The target is shikimate kinase from Pseudomonas, possibly a single domain of it.

Target sequence: MRSSRIGIDGKDGAGKSTLARELSKALGLPCISLDSFLKKNLDEYVEQIDYPKLKTTLVNLNSYVVEGVCLHQVLQRIQLTTTANIYIRRVQHGIWSDENTLNIADPVEVILARERELANWFSTCPVTNLGLVEEVIRYHAEFRPHEHADVTFSVPVH

Starting nanobody, the first parent sequence: QVQLVESGGGLVQAGGSLRLSCAASGRTFDIKIVGWFRQAPGKEREFVAAISVSSGKTYYADSVKGRFTISRDNAKNTVYLQMNSLKPEDTAVYYCAARLRESSGGFAYDFDYWGQGTQVTVSS

Predicted complex (target, then binder):
């Protein structure tokens, strides 16, 4: 029987961990969070992943539910793929909450400049590094996980 | 846990004024930023203005700067958008939105709660 490697992708705070635990229970599969493999809580999320530990864990389990930010970028680093992909998103009034930022129609540098401008407006310190925000935006521009998922899971807000 | 209710929309002639209100209820102490967005038929949702609850700093889209004013009444947990010198291109559904202190994700336009919207129609 072939392995089941289910990936749950989406923006931070979209409900990935909750869905992953529910699927893990329903399918009898281990639940793996990429956040558990962070070596340092610094600005560059993808670079702070403990790739040897993650690869060993996923290869030894063989079948699993794995969730995280920039999921396919991380898995690409260790030459692993998923057998099924779920993209989770927050929907309000029938519209994806992050549509203007993550369903990228403008050049990515325009979107990043806009994000930086507003971040600086509400910050007590200059914001010169968007950190995870930039990583997530660039990831969506390159990998387009919201377009390539087998299932889109929409979580309504109220 | 936060509910936002917009009011004050309607039909107005070009050059006129409207005042929109956004009343917040529920766990309002968690709100860090309140903003207004709008969406015209066939267009993407567009940022209009935002106000920081703690500092009172305001930020406006270029298309409304000088014509619209966002303000806040702490005692009533209400944010207002005063819209002056209205133009037909201001016609849209206007949405109030709130960003929480503990919001994950970090996107500038990623607001945690949204109202259902109020229609503004500017006739020529």
């Amino acid at each position: 029987m072939r392995s089941s490697r289910i990936g749950i992708d989406g923006k931070d705070g979209a409900g990935k961990s909750t869905l992953a635990r529910e699927l893990s229970k329903a399918l009898g599969l281990p639940c793996i969070s990429l956040d558990s493999f962070l070596k340092k809580n610094l600005d560059e999320y993808v670079e702070q992943i403990d790739y040897p530990k993650l690869k060993t864990t996923l290869v030894n389990l063989n079948s699993y539910v794995v969730e995280g930010v920039c999921l396919h970028q991380v898995l690409q680093r260790i030459q692993l793929t998923t057998t099924a992909n779920i993209y989770i998103r927050r929907v309000q009034h029938g519209i994806w909450s992050d549509e203007n930022t993550l369903n990228i129609a403008d050049p990515v540098e325009v979107i990043l400049a806009r994000e930086r401008e507003l971040a600086n407006w509400f910050s007590t310190c200059p914001v010169t590094n968007l950190g995870l925000v930039e990583e997530v935006i660039r990831y969506h521009a390159e990998f387009r996980p919201h377009e390539h998922a087998d299932v889109t899971f929409s979580v309504p807000v109220h | 846990q936060v509910q936002l209710v917009e009011s004050g929309g309607g039909l107005v002639q070009a050059g006129g004024s409207l005042r929109l209100s956004c009343a917040a209820s529920g766990r309002t102490f968690d709100i860090k930023i309140v903003g207004w967005f709008r969406q015209a038929p066939g267009k993407e949702r567009e940022f209009v203005a935002a106000i920081s609850v703690s500092s009172g700093k305001t930020y406006y889209a270029d298309s409304v700067k000088g014509r619209f004013t966002i303000s806040r009444d702490n005692a009533k947990n209400t944010v207002y958008l005063q819209m002056n010198s209205l133009k037909p291109e201001d016609t849209a559904v206007y949405y109030c939105a709130a960003r929480l202190r503990e919001s994950s994700g970090g996107f500038a336009y990623d607001f945690d709660y949204w109202g259902q919207g109020t229609q503004v129609t500017v006739s020529s």

Every structure and every binding effect described here was computed, and none was measured.

The first variant carried one replacement, alanine 108 to leucine, in the nanobody's CDR3 (residues are counted straight along the chain). It ranked lower than the parent sequence, which was kept. Ala108 had packed against the target's Glu115 and Leu118, and its backbone had hydrogen-bonded to Glu115. With leucine, the model gave no reliable placement for the residue. A likely reason is size: the small alanine suited a close contact that the bulkier side chain may have crowded.

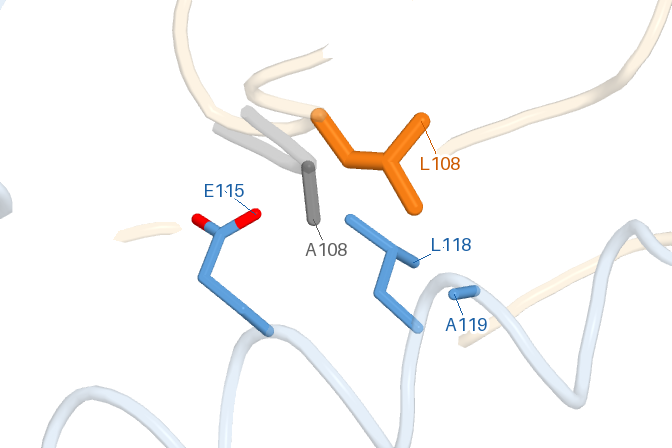
Alanine 108 to leucine, with the old side chain in gray, the new one in orange and the target's Glu115, Leu118 and Ala119 in blue. Each close-up shows one of several predicted models, with close polar atoms joined by dashes; only those that persist from model to model count as bonds in the text.

The second variant combined two CDR3 replacements, glycine 105 to glutamine and phenylalanine 107 to tyrosine. It scored above the parent sequence and took its place. Gly105 had made only slight contact with the target, and Gln105 made no lasting one. Phe107 had sat among Lys11, Asp98, Thr101, Leu102, Val133, Val136 and Ile137. Tyr107 kept Lys11, Val133 and Val136 and added a hydrogen bond to Asp12. That bond, which phenylalanine cannot make, may have helped, but the two replacements were never separated.

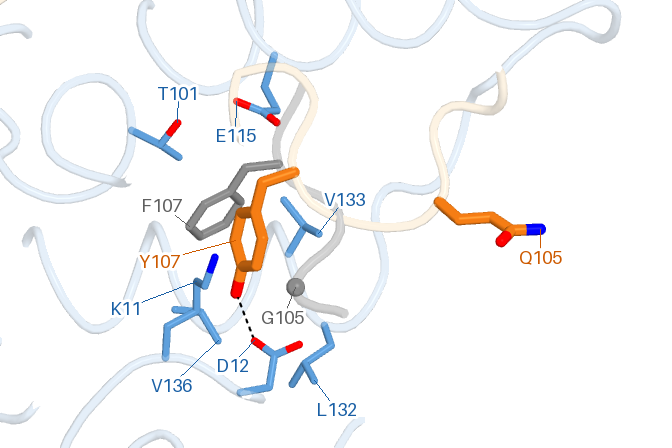
Phenylalanine 107 to tyrosine and glycine 105 to glutamine, near the target's Lys11, Asp12, Thr101, Glu115, Leu132, Val133 and Val136.

Next came tyrosine 107 to arginine. This variant was predicted to bind far more weakly, and the parent sequence stayed. Tyr107 had packed on Lys11, Asp12 and two valines, with its hydrogen bond to Asp12. Arginine could not be placed with any confidence, so its contacts are unknown. One plausible cost is charge, since arginine brought a second positive group close to the target's Lys11.

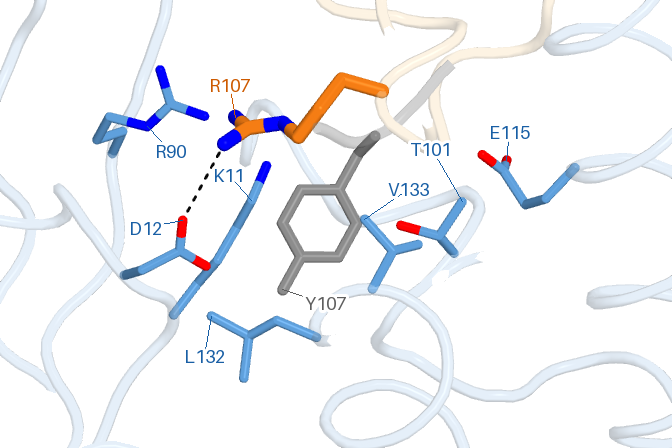
Tyrosine 107 to arginine, with the target's Lys11, Asp12, Arg90, Thr101, Glu115, Leu132 and Val133.

Aspartate 110 to serine, also in CDR3, was the next replacement. The variant was superior by the score and became the parent sequence. Asp110 had formed salt bridges with the target's Lys11 and Arg90, but it also lay near Asp98, which carries the same negative charge. Ser110 gave up the salt bridges and hydrogen-bonded to Asp98 instead. Relief of that repulsion probably outweighed the lost attraction, although contacts shifted elsewhere too: the binder's Arg45, for example, gained a salt bridge with Glu99.

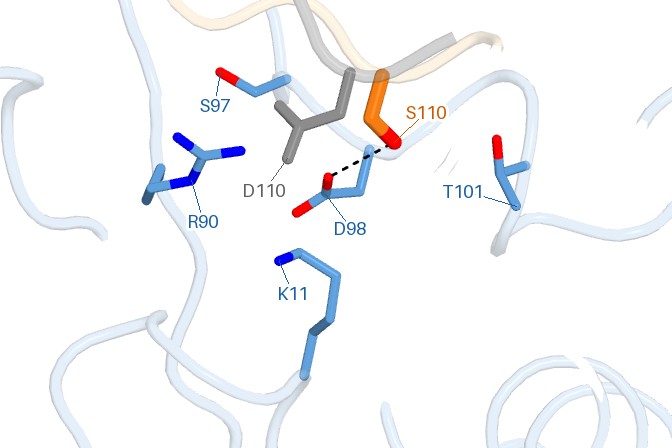
Aspartate 110 to serine, with the target's Lys11, Arg90, Ser97, Asp98 and Thr101.

Two replacements were then made together, tyrosine 59 to tryptophan in CDR2 and tyrosine 107 to threonine in CDR3. The pair was expected to hurt binding badly, and it was set aside. Tyr59 had hydrogen-bonded to the target's Glu117 and packed on Leu118, Trp121 and Phe122, while Tyr107 had held its place by Lys11 and Asp12. Neither new residue was placed reliably. Threonine is much smaller than tyrosine and may have filled its site poorly, but the result cannot be divided between the two positions.

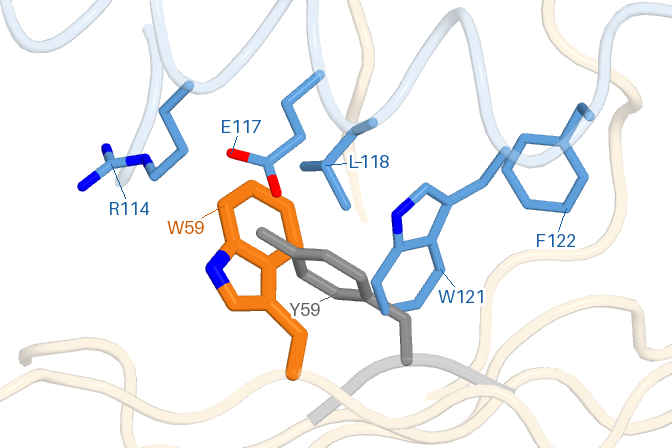
Tyrosine 59 to tryptophan, with the target's Arg114, Glu117, Leu118, Trp121 and Phe122.

Phenylalanine 111 to aspartate followed, near the end of CDR3. It scored far below the parent sequence, which was retained. The only target contact listed for Phe111 was a hydrogen bond from its backbone to Ser97, and the position of Asp111 was uncertain. Since the phenylalanine side chain had no listed contact of its own, the contacts do not explain so large a loss.

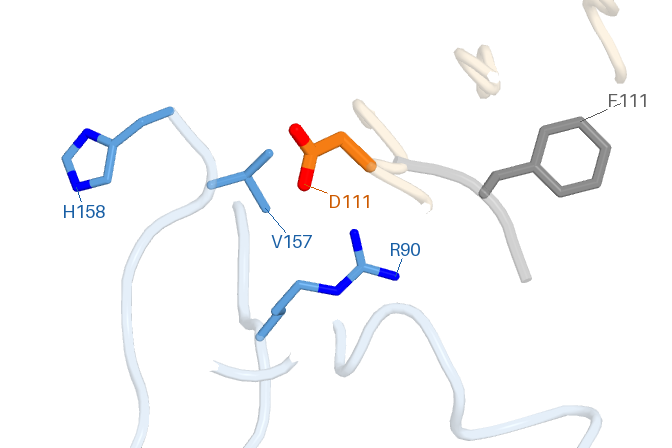
Phenylalanine 111 to aspartate, the variant laid onto the earlier design's pose, with the target's Arg90, Val157 and His158.

In CDR2, alanine 50 was replaced by glycine. The variant was predicted to bind more weakly, so the parent sequence did not change. Ala50 had packed on the target's Phe122, and Gly50 made only slight contact with Trp121. The simplest inference is that glycine, having no side chain, gave up a small nonpolar contact with the phenylalanine ring.

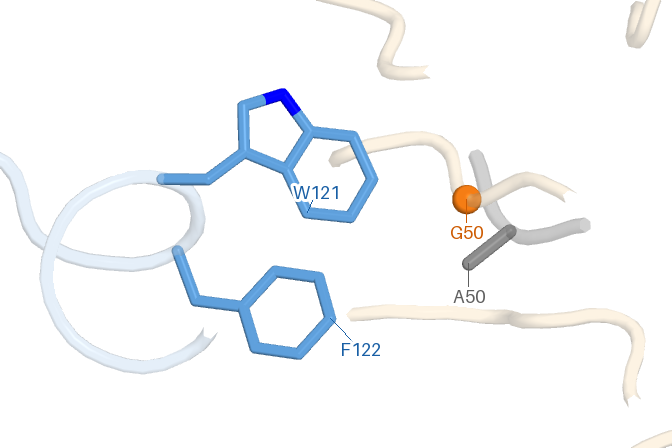
Alanine 50 to glycine, with the target's Trp121 and Phe122.

Position 107 was then changed from tyrosine to isoleucine. This variant ranked level with the parent sequence and was not carried forward. Ile107 lost the hydrogen bond to the target's Asp12, yet it still packed on Lys11, Thr101 and Val133 and added Leu102. Its nonpolar side chain may have gained there roughly what it lost in polar contact.

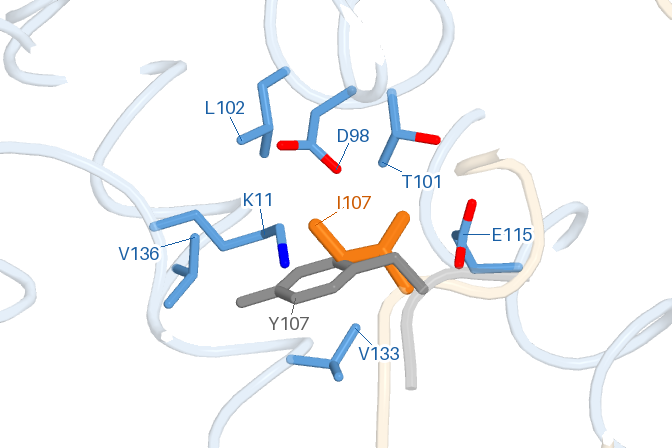
Tyrosine 107 to isoleucine, with the target's Lys11, Asp98, Thr101, Leu102, Glu115, Val133 and Val136.

Serine 52 to asparagine, in CDR2, was the following replacement. It was predicted to bind far more tightly and became the parent sequence. Both Ser52 and Asn52 packed on the target's Phe122, so the direct contact looked much the same. The gains appeared in CDR3, where Ser103 now packed on Phe122 and the backbones of Tyr107 and Ser110 hydrogen-bonded to Glu115 and Thr101. How the replacement led to them, the contacts do not show.

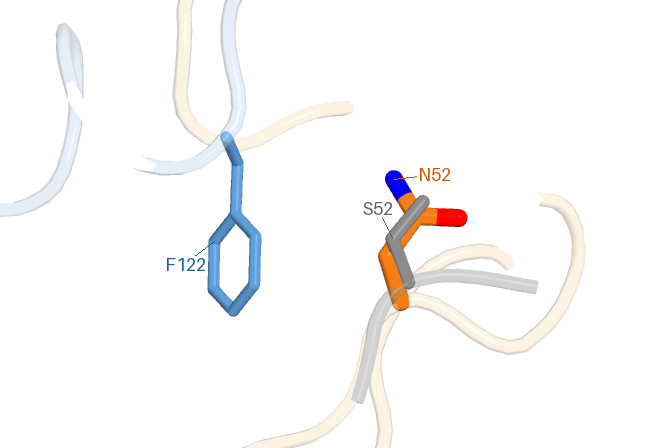
Serine 52 to asparagine, beside the target's Phe122.

Serine 103 to tyrosine came next, in CDR3. The variant ranked far lower, and the parent sequence was kept. Ser103 had packed on the target's Leu118 and Phe122, whereas Tyr103 made only slight contact with Ala119. The backbone hydrogen bonds from Tyr107 and Ser110 disappeared as well. Tyrosine was probably too large for the space that serine had occupied.

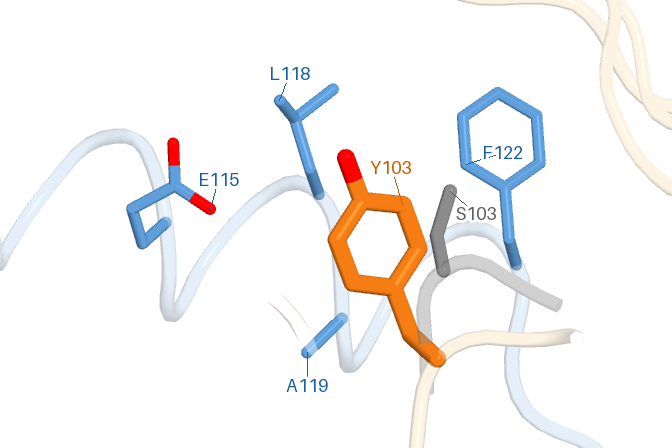
Serine 103 to tyrosine, with the target's Glu115, Leu118, Ala119 and Phe122.

Tyrosine 107 was next replaced by methionine. By the score this variant was inferior, and it was dropped. Met107 still packed on Lys11, Thr101, Leu102, Val133 and Val136, but the hydrogen bonds to Asp12 and Glu115 were gone, as was the packing of Ser103 on Phe122. Losing the Asp12 bond is unlikely to be the whole reason, because isoleucine had lost it too without a clear penalty in the earlier parent sequence.

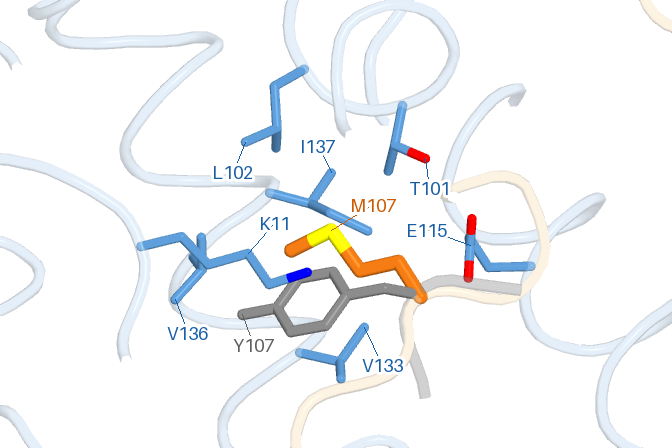
Tyrosine 107 to methionine, with the target's Lys11, Thr101, Leu102, Glu115, Val133, Val136 and Ile137.

A double variant carried phenylalanine 111 to lysine and tyrosine 113 to asparagine. It was expected to bind far more weakly, and the parent sequence stood. Phe111 had bonded to Ser97 through its backbone, and Tyr113 had packed on Val157 and hydrogen-bonded to the backbone of His158. Neither new residue was placed with confidence. Asparagine is smaller than tyrosine and lacks its ring, which may have cost the packing on Val157, but the share due to each replacement is unknown.

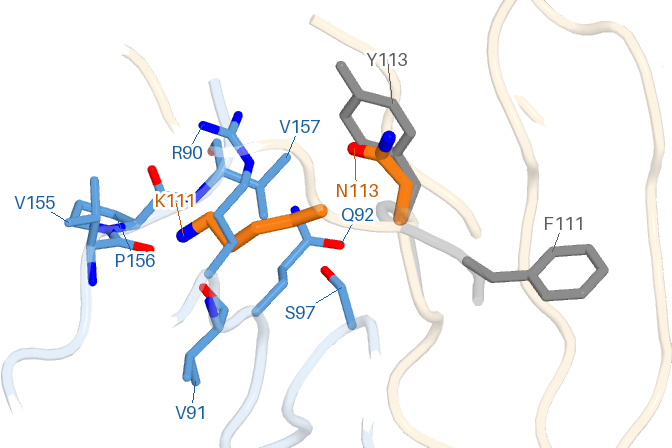
Phenylalanine 111 to lysine and tyrosine 113 to asparagine, the variant laid onto the earlier design's pose, with the target's Arg90, Val91, Gln92, Ser97, Val155, Pro156 and Val157.

Tyrosine 107 to arginine was then tried again, this time with Ser110 and Asn52 in place. It scored far below the parent sequence and was not kept. Arg107 formed a salt bridge with the target's Asp12, but the nanobody's whole pose shifted, and contacts from Gln1, Ala50 and Lys57 were lost. One attractive charge pair evidently did not make up for the rest, and the nearby positive Lys11 may again have counted against arginine.

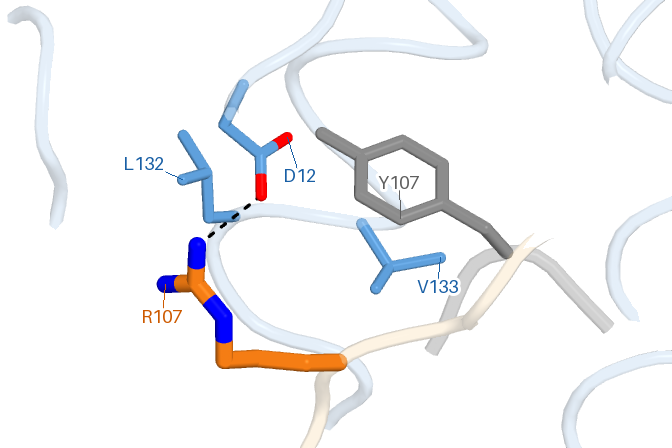
Tyrosine 107 to arginine, the old binder laid onto the new pose, with the target's Asp12, Leu132 and Val133.

Aspartate 112 to glutamine altered the last part of CDR3. The model ranked it far lower, leaving the parent sequence unchanged. Asp112 had hydrogen-bonded to the target's Ser97, and Gln112 only grazed Gln92, Ser97 and Val157. Glutamine is longer and uncharged, and it seems not to have replaced that bond. Ser103 also lost its packing on Phe122.

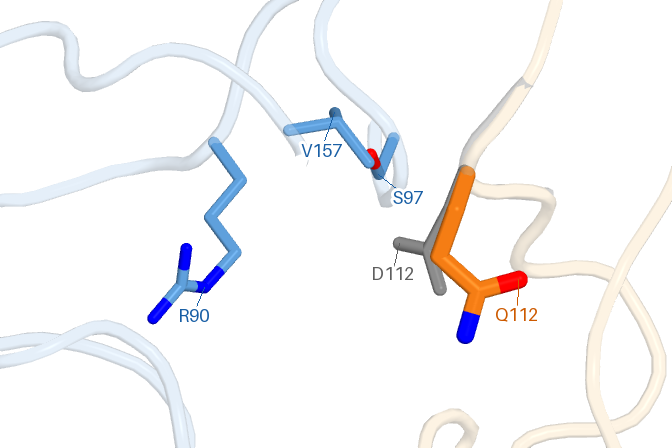
Aspartate 112 to glutamine, with the target's Arg90, Ser97 and Val157.

The next variant joined isoleucine 33 to leucine in CDR1 with aspartate 112 to methionine. It was predicted to bind far more weakly, and the parent sequence remained. Leu33 packed on the target's Phe122 just as Ile33 had. Met112 packed on Arg90 and Val157 and reached Ser97 only through its backbone. A nonpolar side chain cannot replace aspartate's hydrogen bond, which may be part of the cause, though the two replacements were not tested apart.

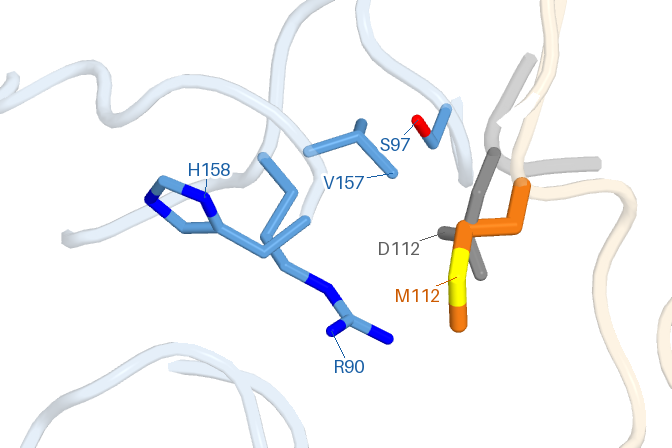
Aspartate 112 to methionine, with the target's Arg90, Ser97, Val157 and His158.

Serine 103 to alanine was the next replacement. The variant scored below the parent sequence and was not adopted. Ala103 kept its packing on the target's Phe122 but lost Leu118. Hydrogen bonds from Tyr107, Ser110 and Asp112 also vanished, and these may matter more than the small change at position 103 itself, though the contacts do not show how they are linked.

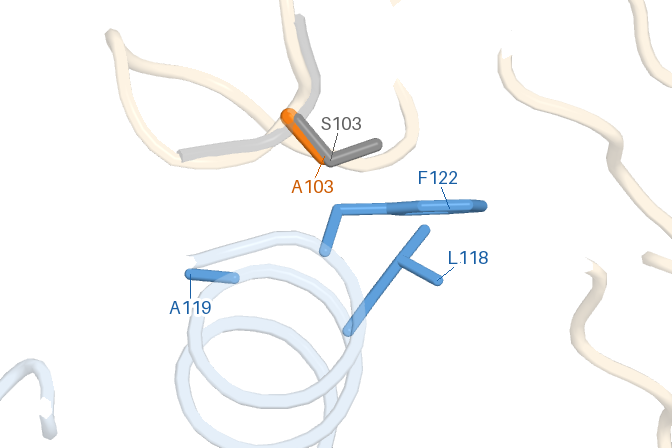
Serine 103 to alanine, with the target's Leu118, Ala119 and Phe122.

Threonine 58 to valine, in CDR2, was the final replacement. It made no real difference to the ranking, and the parent sequence was kept. Residue 58 hydrogen-bonds to the target's Trp121 through its backbone, and valine preserved that bond. This probably explains why the change of side chain mattered so little.

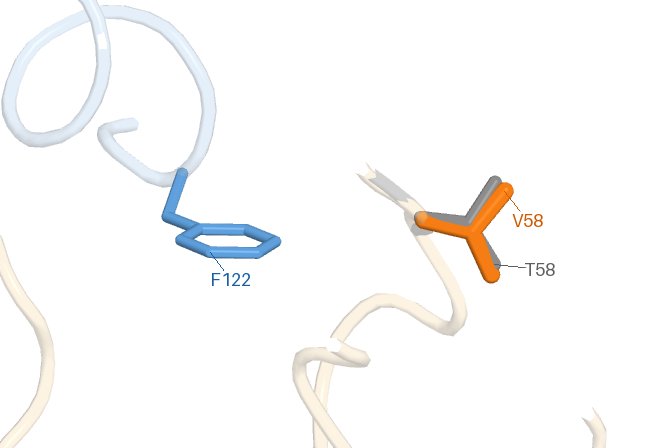
Threonine 58 to valine, near the target's Phe122.

The best design was therefore the parent sequence with Asn52, Gln105, Tyr107 and Ser110, which ranked far above the starting nanobody.

Final sequence: QVQLVESGGGLVQAGGSLRLSCAASGRTFDIKIVGWFRQAPGKEREFVAAINVSSGKTYYADSVKGRFTISRDNAKNTVYLQMNSLKPEDTAVYYCAARLRESSQGYAYSFDYWGQGTQVTVSS

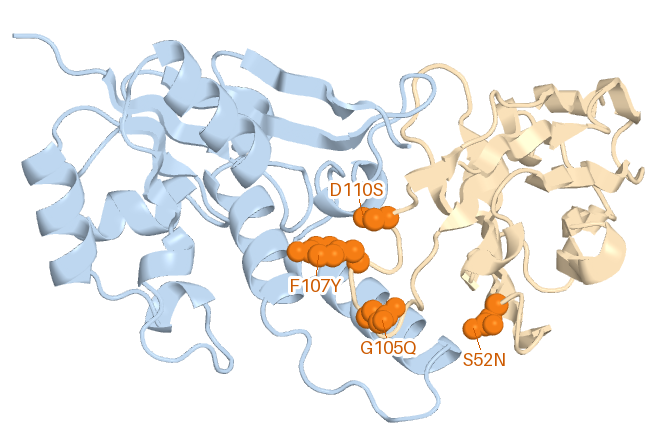
The whole final complex, with the target in pale blue, the binder in pale orange and the side chains that differ from the start as orange spheres.

Taken together, the predictions favor a nanobody that meets this target through CDR2 and CDR3. Around the target's Phe122 they favor small, close-fitting residues: alanine over glycine at 50, asparagine over serine at 52, and serine over either alanine or tyrosine at 103. Position 107, beside Lys11, Asp12 and Val133, favors a sizeable uncharged side chain. Tyrosine served best overall, isoleucine matched it in one parent sequence, methionine was weaker in a later one, and arginine failed in both settings where it was tried.

Near Asp98, position 110 favors a neutral hydrogen-bonding residue such as serine over a negative one. Position 112 favors aspartate, which can bond to Ser97. At 108, alanine was preferred to leucine. Phenylalanine 111 is best left alone: aspartate there was costly by itself, and lysine was costly alongside a second change. Tyrosines 59 and 113 also look worth keeping, but each was changed only together with another residue, so that advice is less certain. Position 58 appears tolerant as long as its backbone bond to Trp121 remains.

What to avoid, on these predictions, is added bulk where the fit is close, a positive charge beside Lys11, and a negative charge beside Asp98.